# Shaping an antibody Fv against a Mop domain-containing protein

The surface covered by the starting antibody takes in a short helix, neighbouring strands and loops of the target, a Mop domain-containing protein. It mixes hydrophobic side chains with charged ones. All structures and effects on binding described here come from computer modelling, and none is measured.

Target sequence: MTIKAINVRNQFKGVIKEIVEGEVVSEIDVQTASGIVTSVITTRSVRDLELRVGSEVIAFVKSTEVSIAKL

Starting Fv: VH: QVHLVQSGAEVKEPGSSVTVSCKASGGSLRAYITSWVRQAPGQGLEWMGGISVRNDSTTSAQRFQGRVTFTADESTTTVYMDLSSLRSDDTAVYYCARSVAIAEIDDSEVYWSYFFSWGQGTLVTVSS VL: EIVMTQSPATLSLSSGERATLSCRASRSVDTSLAWYQQKPGQAPRLLIYDASNRATGFSARFAGSGSGTEFTLTISSLQSEDSAIYYCQQYYSSSPLTFGQGTKVEIK

Modelled complex:
């Protein structure tokens, strides 16, 4: 099985400000230079990556997941 | 600060196998992806493949398929690279290196990327 | 396989000069491009990721730029400690991940 290395153009370095832990999924709020970026990942992933409030992270968004509205 | 400490230099005969270990100081192997990169004397860098422990997944670069195996021991926080059927052009310094592990709600993909932390390297010499 | 080609092979400059290193991909890698610095007898050290993001511990003198197939690493005021071999690496495709052949930067 070939797994391609795919990076995404939208990367936001930041610090975790809050983790809202559910039984199966967790919500992660990352303080970045552009404001709060929120991610939803499995609670197992939070444990695997050892994520805590204060963790330095990069929030990734694939280009196809960025929506545009004209002001 | 994570240190990756590799096993010592090896001198091998053609046709034999070598195992290089890469021990992480503290932390879980599940937080990162571990790759192996080699550098022949005076040459550039060549990615060999690696392992994602949290995804129970390994990948080998095509030119090493059938000859290289990656394994891990979580209890000792150590990753291993086994290279078999050694030949003289396998003489190189072998590095373990770490990439970020990307978590998504659909965790079916393993993303291979850049290497933010490197072991000190292990020289493997295959005598002619 | 995506072939990464670096130029020049060797860049010999005086201290304080501006160094410009080039990396070309055989097909587009978007911004999935890293640069590494390697000094003699040492492991490579991550310098730039995502084409332009500087890694922790490197001076603002280092700047990466480019997207698609053409990438540049610039060292704005060359210091003696910058003498090293610099490698680019694409991570757009893992079939396989590939590095350029390196550019040696040396101080006259």
């Amino acid at each position: 099985m070939t797994i391609k290395a795919i990076n995404v153009r939208n990367q936001f370095k930041g610090v975790i400000k809050e983790i809202v832990e559910g039984e199966v999924v967790s919500e992660i709020d990352v303080q970045t230079a552009s404001g709060i970026v929120t991610s939803v990942i499995t609670t197992r992933s939070v444990r695997d990556l050892e994520l805590r409030v204060g963790s330095e992270v990069i929030a990734f968004v694939k280009s196809t997941e960025v929506s545009i509205a004209k002001l | 600060q994570v240190h990756l400490v590799q096993s010592g230099a090896e001198v091998k005969e053609p046709g034999s196998s070598v195992t290089v270990s890469c021990k992480a100081s503290g932390g879980s192997l599940r937080a990162y992806i571990t790759s192996w990169v080699r550098q022949a004397p005076g040459q550039g860098l060549e990615w060999m493949g690696g392992i994602s422990v949290r995804n129970d997944s390994t990948t080998s670069a095509q030119r090493f398929q059938g000859r290289v195996t990656f394994t891990a021991d979580e209890s000792t926080t150590t990753v291993y690279m086994d290279l078999s059927s050694l030949r003289s052009d396998d003489t190189a310094v072998y590095y373990c290196a770490r990439s970020v592990a990307i978590a998504e709600i659909d965790d079916s993909e393993v993303y291979w990327s850049y290497f933010f932390s490197w072991g000190q390297g292990t020289l493997v010499t295959v005598s002619s | 396989e995506i072939v990464m080609t670096q130029s020049p092979a060797t860049l010999s400059l005086s201290s304080g000069e501006r160094a410009t290193l080039s990396c070309r991909a055989s097909r587009s890698v978007d911004t999935s491009l890293a640069w590494y610095q390697q000094k003699p007898g040492q492991a490579p050290r991550l310098l730039i990721y995502d084409a332009s993001n500087r890694a922790t511990g490197f001076s603002a003198r280092f700047a990466g730029s480019g997207s698609g197939t053409e990438f540049t690493l610039t060292i704005s005021s060359l210091q003696s400690e910058d003498s090293a071999i610099y490698y680019c690496q694409q991570y757009y495709s893992s079939s396989p991940l590939t590095f350029g052949q390196g550019t040696k930067v040396e101080i006259k």

Antibody residues are marked HC (heavy chain) or LC (light chain), and unmarked residues belong to the target. Numbering is sequential along each chain. Each variant is made from, and compared with, the template, meaning the best design so far.

## The CDR3 loops and their neighbours

What happens when HC D107L is combined with LC S93G and LC S94D?

Affinity is expected to fall sharply, and the model finds no reliable binding arrangement. HC D107 hydrogen-bonds to S45 in the target helix, which a leucine side chain cannot do. Neither LC serine has a stable contact in the template, so the lost bond is a plausible cause, though untested alone.

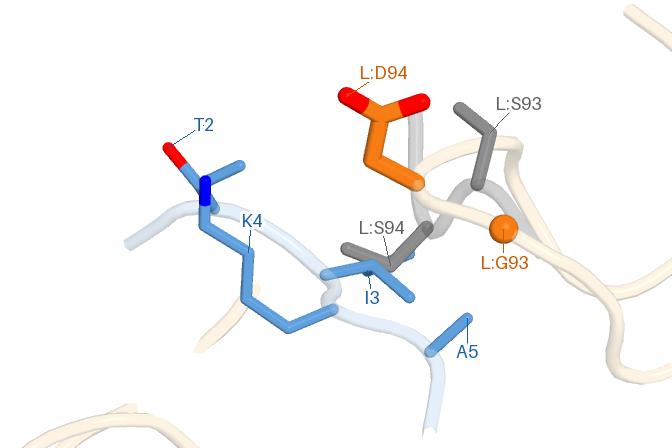
LC S93G and S94D near target T2, I3, K4 and A5, with old side chains gray, new ones orange and target residues blue. Each close-up shows one of several predicted models, with close polar atoms joined by dashes; the description keeps to bonds found in a majority of the models.

How does HC V110L with LC S32G fare?

Expected affinity is essentially unchanged, and the template stays. In CDR-H3, HC V110 only grazes K4, whereas leucine rests against M1 and I3 and forms backbone hydrogen bonds with T2 and K4. LC position 32 skims N7 either way. The added contacts do not explain the flat result.

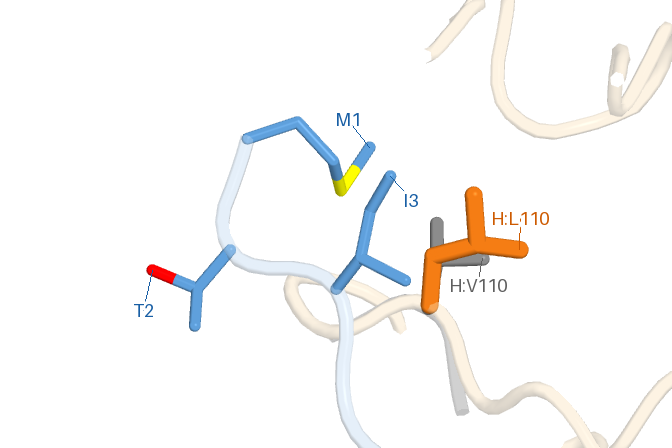
HC V110L beside target M1, T2 and I3.

What comes of two CDR-H3 changes, HC E109N and HC W112Y?

The pair is expected to enhance affinity and becomes the template. Neither old residue holds a steady contact. Now HC N109 lies against K4, while HC Y112 meets I3 and bonds through its backbone to K4 and I6. HC S108 also pairs with the T2 backbone, though HC R54 loses its salt bridge to D48. Together the changes seem to seat the loop along the target's N-terminal strand.

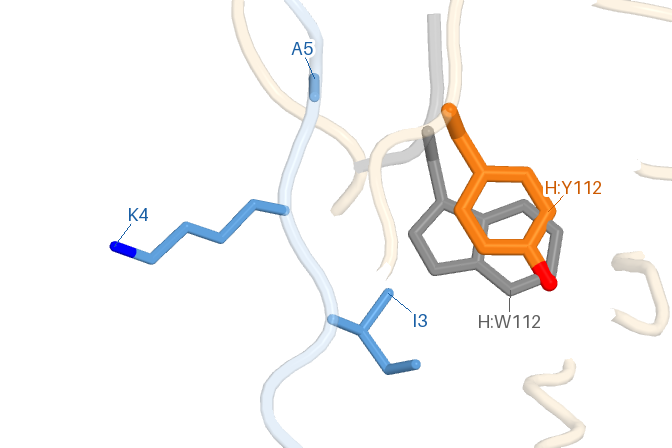
HC W112Y beside target I3, K4 and A5.

What do HC E104N, LC D50E and LC S94Y do together?

A large reduction in affinity is expected. Neutral asparagine cannot keep the salt bridge from HC E104 to K62 and merely brushes I41. LC E50 gains a hydrogen bond to Q11 and LC Y94 reaches I3, but CDR-H2 loses contact with M1 and I3. The missing charge pair may matter most.

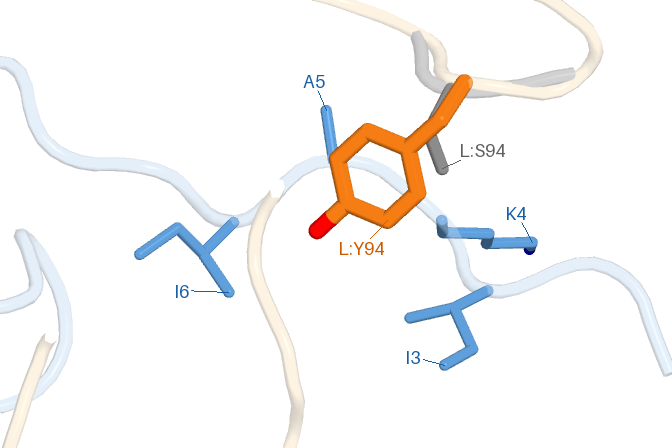
LC S94Y near target I3, K4, A5 and I6.

## The helix and the N-terminal strand

What is the effect of HC R54A with LC Y91A?

Predicted affinity drops steeply, with no dependable model of the complex. From CDR-H2, HC R54 hydrogen-bonds to S45 and lies across D48 and L49, while LC Y91 in CDR-L3 leans on I6. Alanine is probably too short for either role, but the two effects cannot be separated.

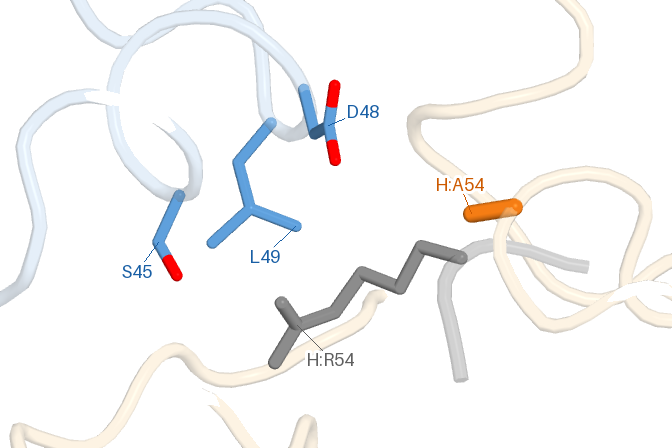
HC R54A beside target S45, D48 and L49.

How about HC N109E with HC S113G?

This variant is expected to reduce affinity greatly. HC position 109 lets go of K4, HC position 113 leaves I6, and the antibody shifts on the target, shedding further contacts with M1, I3 and I6. Glutamate forms no salt bridge with K4 despite the opposite charge, and glycine may loosen the loop.

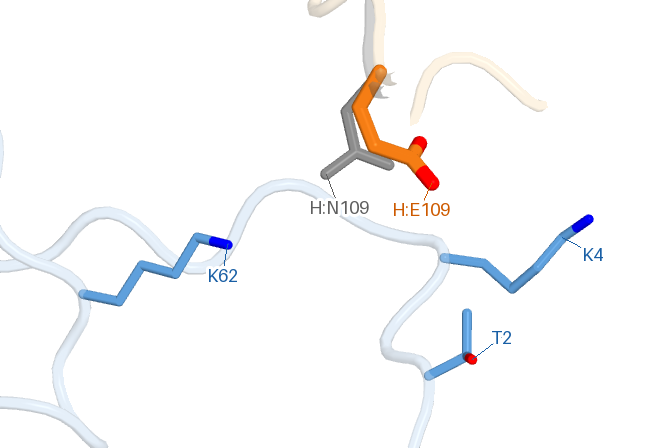
HC N109E with target T2, K4 and K62.

## The strand around V40 and the light-chain loops

Where do HC I105L, LC D30W and LC S94V lead?

Enhanced affinity is expected, and all three enter the template. HC L105 keeps the hydrophobic contact with V40 and I41 but gives up V25. In CDR-L1, LC W30 replaces a salt bridge to R9 with packing, which suits arginine's long, flat-ended side chain. LC V94 settles against I3 and K4, which serine only grazed. Any of these could contribute.

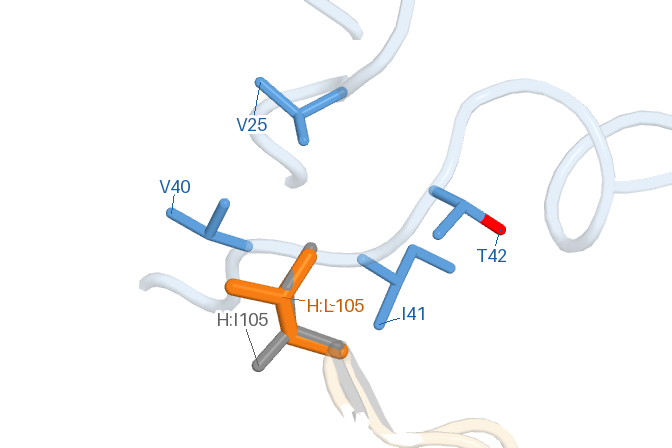
HC I105L among target V25, V40, I41 and T42.

What follows from HC L105V and HC Y114F?

They are expected to reduce affinity. Valine makes only glancing contact with V40, I41 and their neighbours, suggesting that it is too short to fill the place of leucine. HC position 114 also loses its faint touch on I58.

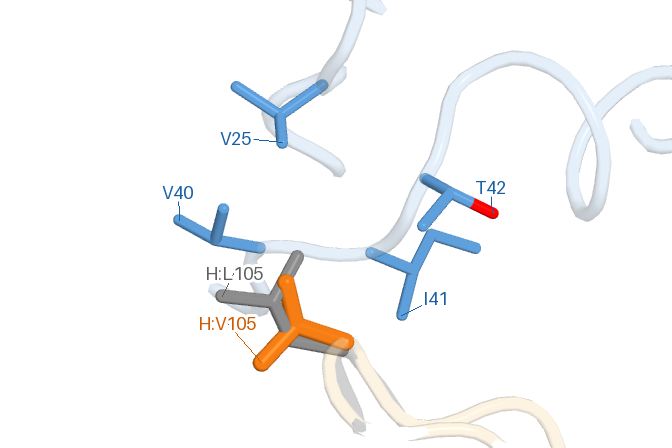
HC L105V among target V25, V40, I41 and T42.

What if HC Y112W, LC W30D and LC V94S restore three starting residues?

Modelled affinity declines. HC W112 retains I3 and the backbone bond to I6 but loses the one to K4. LC S94 touches A5 in place of I3 and K4. LC D30 regains the salt bridge to R9, which evidently is not enough to keep the variant level with the template.

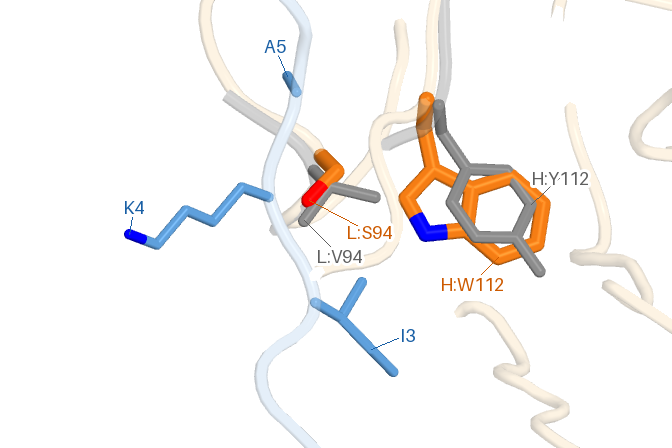
HC Y112W and LC V94S beside target I3, K4 and A5.

What do LC N53E and LC S95L bring?

These changes are expected to enhance affinity, so both are carried forward. Neither old residue makes a lasting contact. LC L95 now covers I3, K4 and A5, as LC V94 withdraws from I3, while LC E53 only just reaches K13. HC N109 gains a hydrogen bond to K4, HC Y111 meets V8, and LC Y91 bonds to the I6 backbone. Leucine's nonpolar contact is the likelier contributor, although it is not isolated.

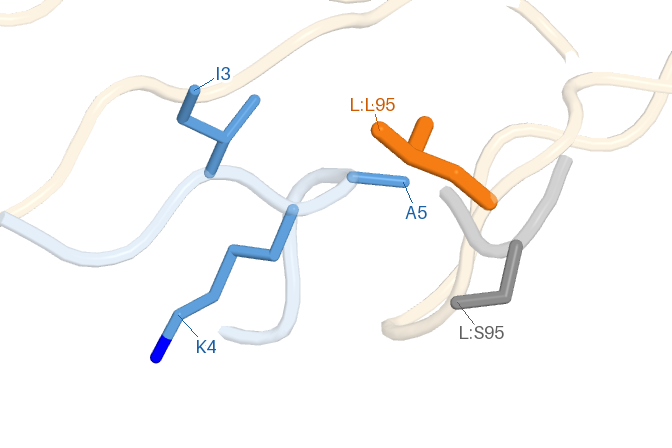
LC S95L beside target I3, K4 and A5.

How does the template respond to HC L105I and LC V94S?

No appreciable shift in affinity is expected, and neither change is kept. Isoleucine covers V40 and I41 as leucine does, and adds T42. LC position 94 just brushes A5 as either residue, so valine there seems dispensable once LC L95 is present.

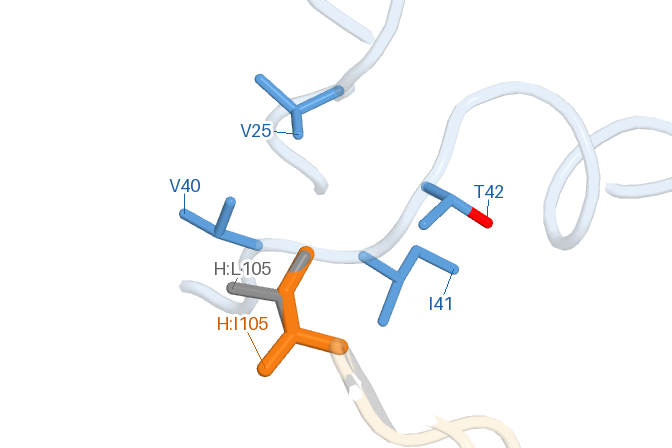
HC L105I among target V25, V40, I41 and T42.

## The lysines and the strand edge

What results from HC E104D with LC Y49L?

Affinity is expected to weaken. Aspartate keeps the negative charge yet loses the salt bridge to K62, presumably because it is shorter. In the framework, LC L49 lacks the hydroxyl that lets tyrosine hydrogen-bond to K13. HC N109 also disengages from K4.

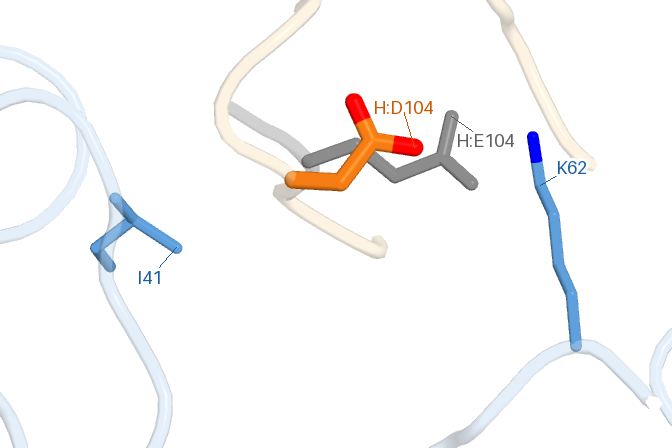
HC E104D with target I41 and K62.

What do HC N55V, HC S108I and LC L95T do?

The prediction is a heavy loss of affinity. HC V55 still touches M1, and HC I108 keeps the backbone bond to T2. LC T95, however, makes none of leucine's contacts with I3, K4 and A5, and contacts with V8 and V40 lapse elsewhere. This is consistent with LC position 95 needing a larger nonpolar side chain, though the HC changes may share responsibility.

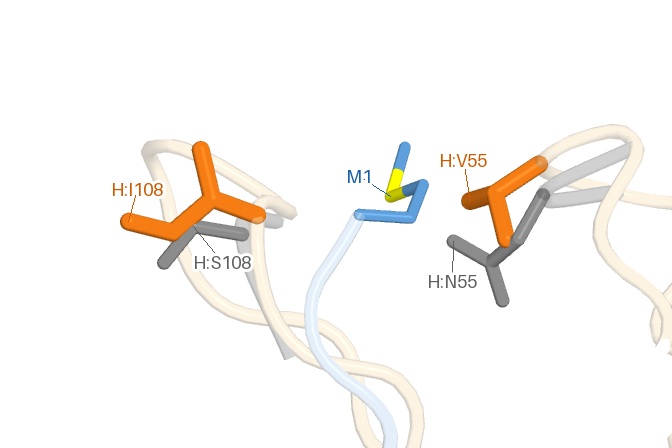
HC S108I and N55V near target M1.

How do HC S108G and LC Y91Q compare with the template?

They are expected to reduce affinity substantially. HC G108 loses the backbone bond to T2, and LC Q91 still touches I6 but no longer bonds to its backbone. The hydrogen bond from HC D107 to S45 goes too. Side chains can influence backbone pairing, here perhaps by holding the loops in shape.

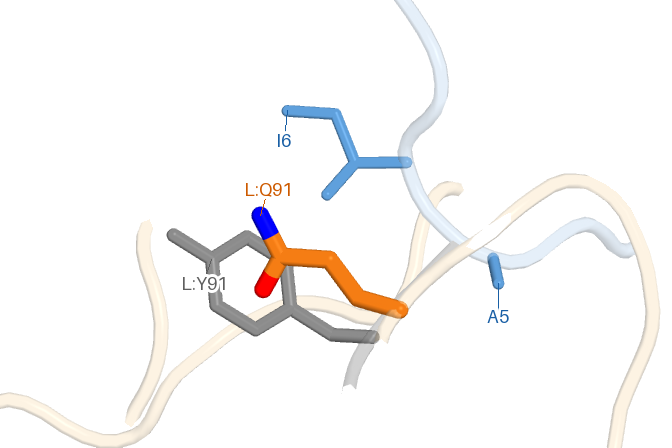
LC Y91Q beside target A5 and I6.

What about HC R54K, HC N109E and HC Y112W?

Much lower affinity is expected. HC K54 keeps the hydrogen bond to S45 but not arginine's packing on D48 and L49. HC E109 again fails to hold K4, and HC W112 touches I3 and A5 without the backbone bonds to K4 and I6. CDR-H3 appears to peel from the strand, even as LC E53 gains a salt bridge to K13.

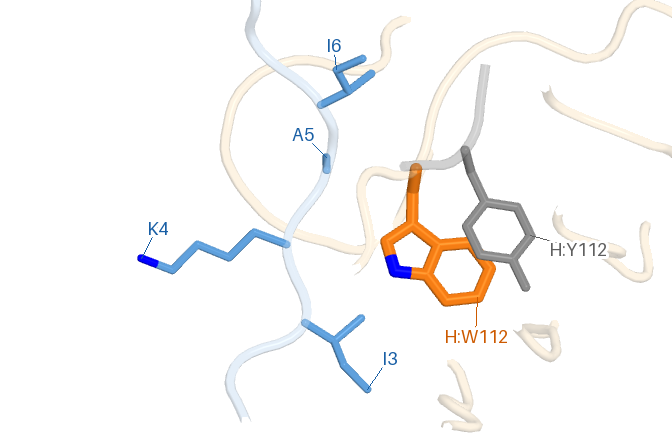
HC Y112W beside target I3, K4, A5 and I6.

What is the outcome of HC G27S, HC S113T and LC S93Y?

Computed affinity falls a long way. HC S27 still skims E50, HC T113 still meets I6, and LC Y93 keeps the backbone bonds to A5 and I6 while adding contact with N7. Elsewhere, HC N109 loses its hydrogen bond to K4 and HC Y111 leaves V8. These modest differences hardly explain so large a drop.

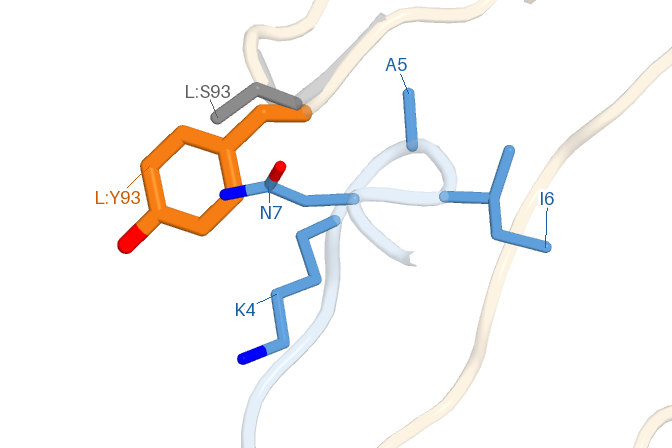
LC S93Y beside target K4, A5, I6 and N7.

How do LC Y49D and LC S93L play out?

The pair is expected to reduce affinity. LC D49 turns the hydrogen bond with K13 into a salt bridge, and LC L93 adds contact with N7 while keeping its backbone bonds. The same HC links to K4 and V8 vanish as with LC S93Y, hinting that bulk at this position disturbs CDR-H3.

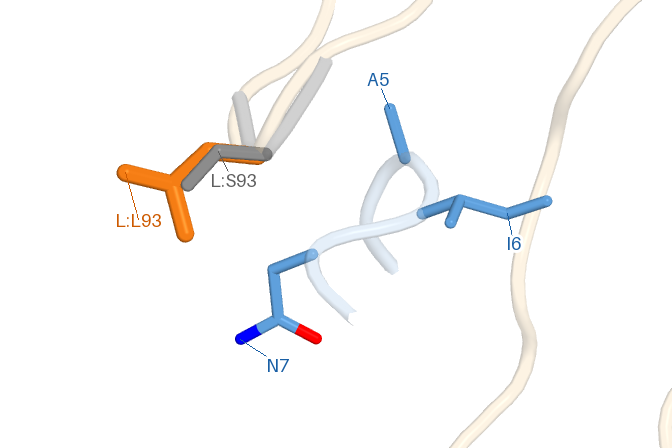
LC S93L beside target A5, I6 and N7.

## The interface as a whole

The best design carries HC I105L, E109N and W112Y with LC D30W, N53E, S94V and S95L. Its interface is modelled with confidence, and its predicted affinity is far above that of the starting Fv.

Final Fv: VH: QVHLVQSGAEVKEPGSSVTVSCKASGGSLRAYITSWVRQAPGQGLEWMGGISVRNDSTTSAQRFQGRVTFTADESTTTVYMDLSSLRSDDTAVYYCARSVAIAELDDSNVYYSYFFSWGQGTLVTVSS VL: EIVMTQSPATLSLSSGERATLSCRASRSVWTSLAWYQQKPGQAPRLLIYDASERATGFSARFAGSGSGTEFTLTISSLQSEDSAIYYCQQYYSVLPLTFGQGTKVEIK

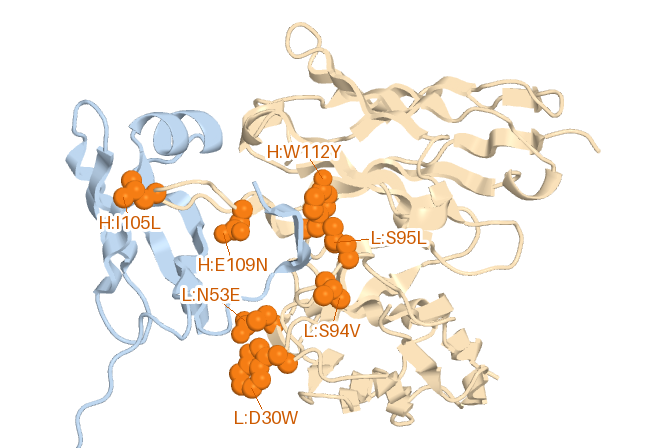
The final complex, with the target pale blue, the antibody pale orange and side chains that differ from the start as orange spheres.

The predictions favor a binder that pairs backbone to backbone with the target from T2 to I6, using both CDR3 loops. Along that stretch they favor serine at HC 108 and LC 93, asparagine at HC 109, tyrosine at HC 112 and LC 91, and leucine at LC 95 over I3, K4 and A5. Around it, they favor leucine or isoleucine at HC 105 for V40 and I41, HC R54 and HC D107 for the helix, and the reach of HC E104 for K62. LC W30 against R9 and LC Y49 against K13 complete the preferred set.

Because changes come in groups, these preferences are inferences. They argue against shortening the side chains at HC 54, 104 and 105, placing glycine at HC 108 or 113, adding bulk at LC 93, and choosing an acidic residue merely because a target lysine or arginine is nearby.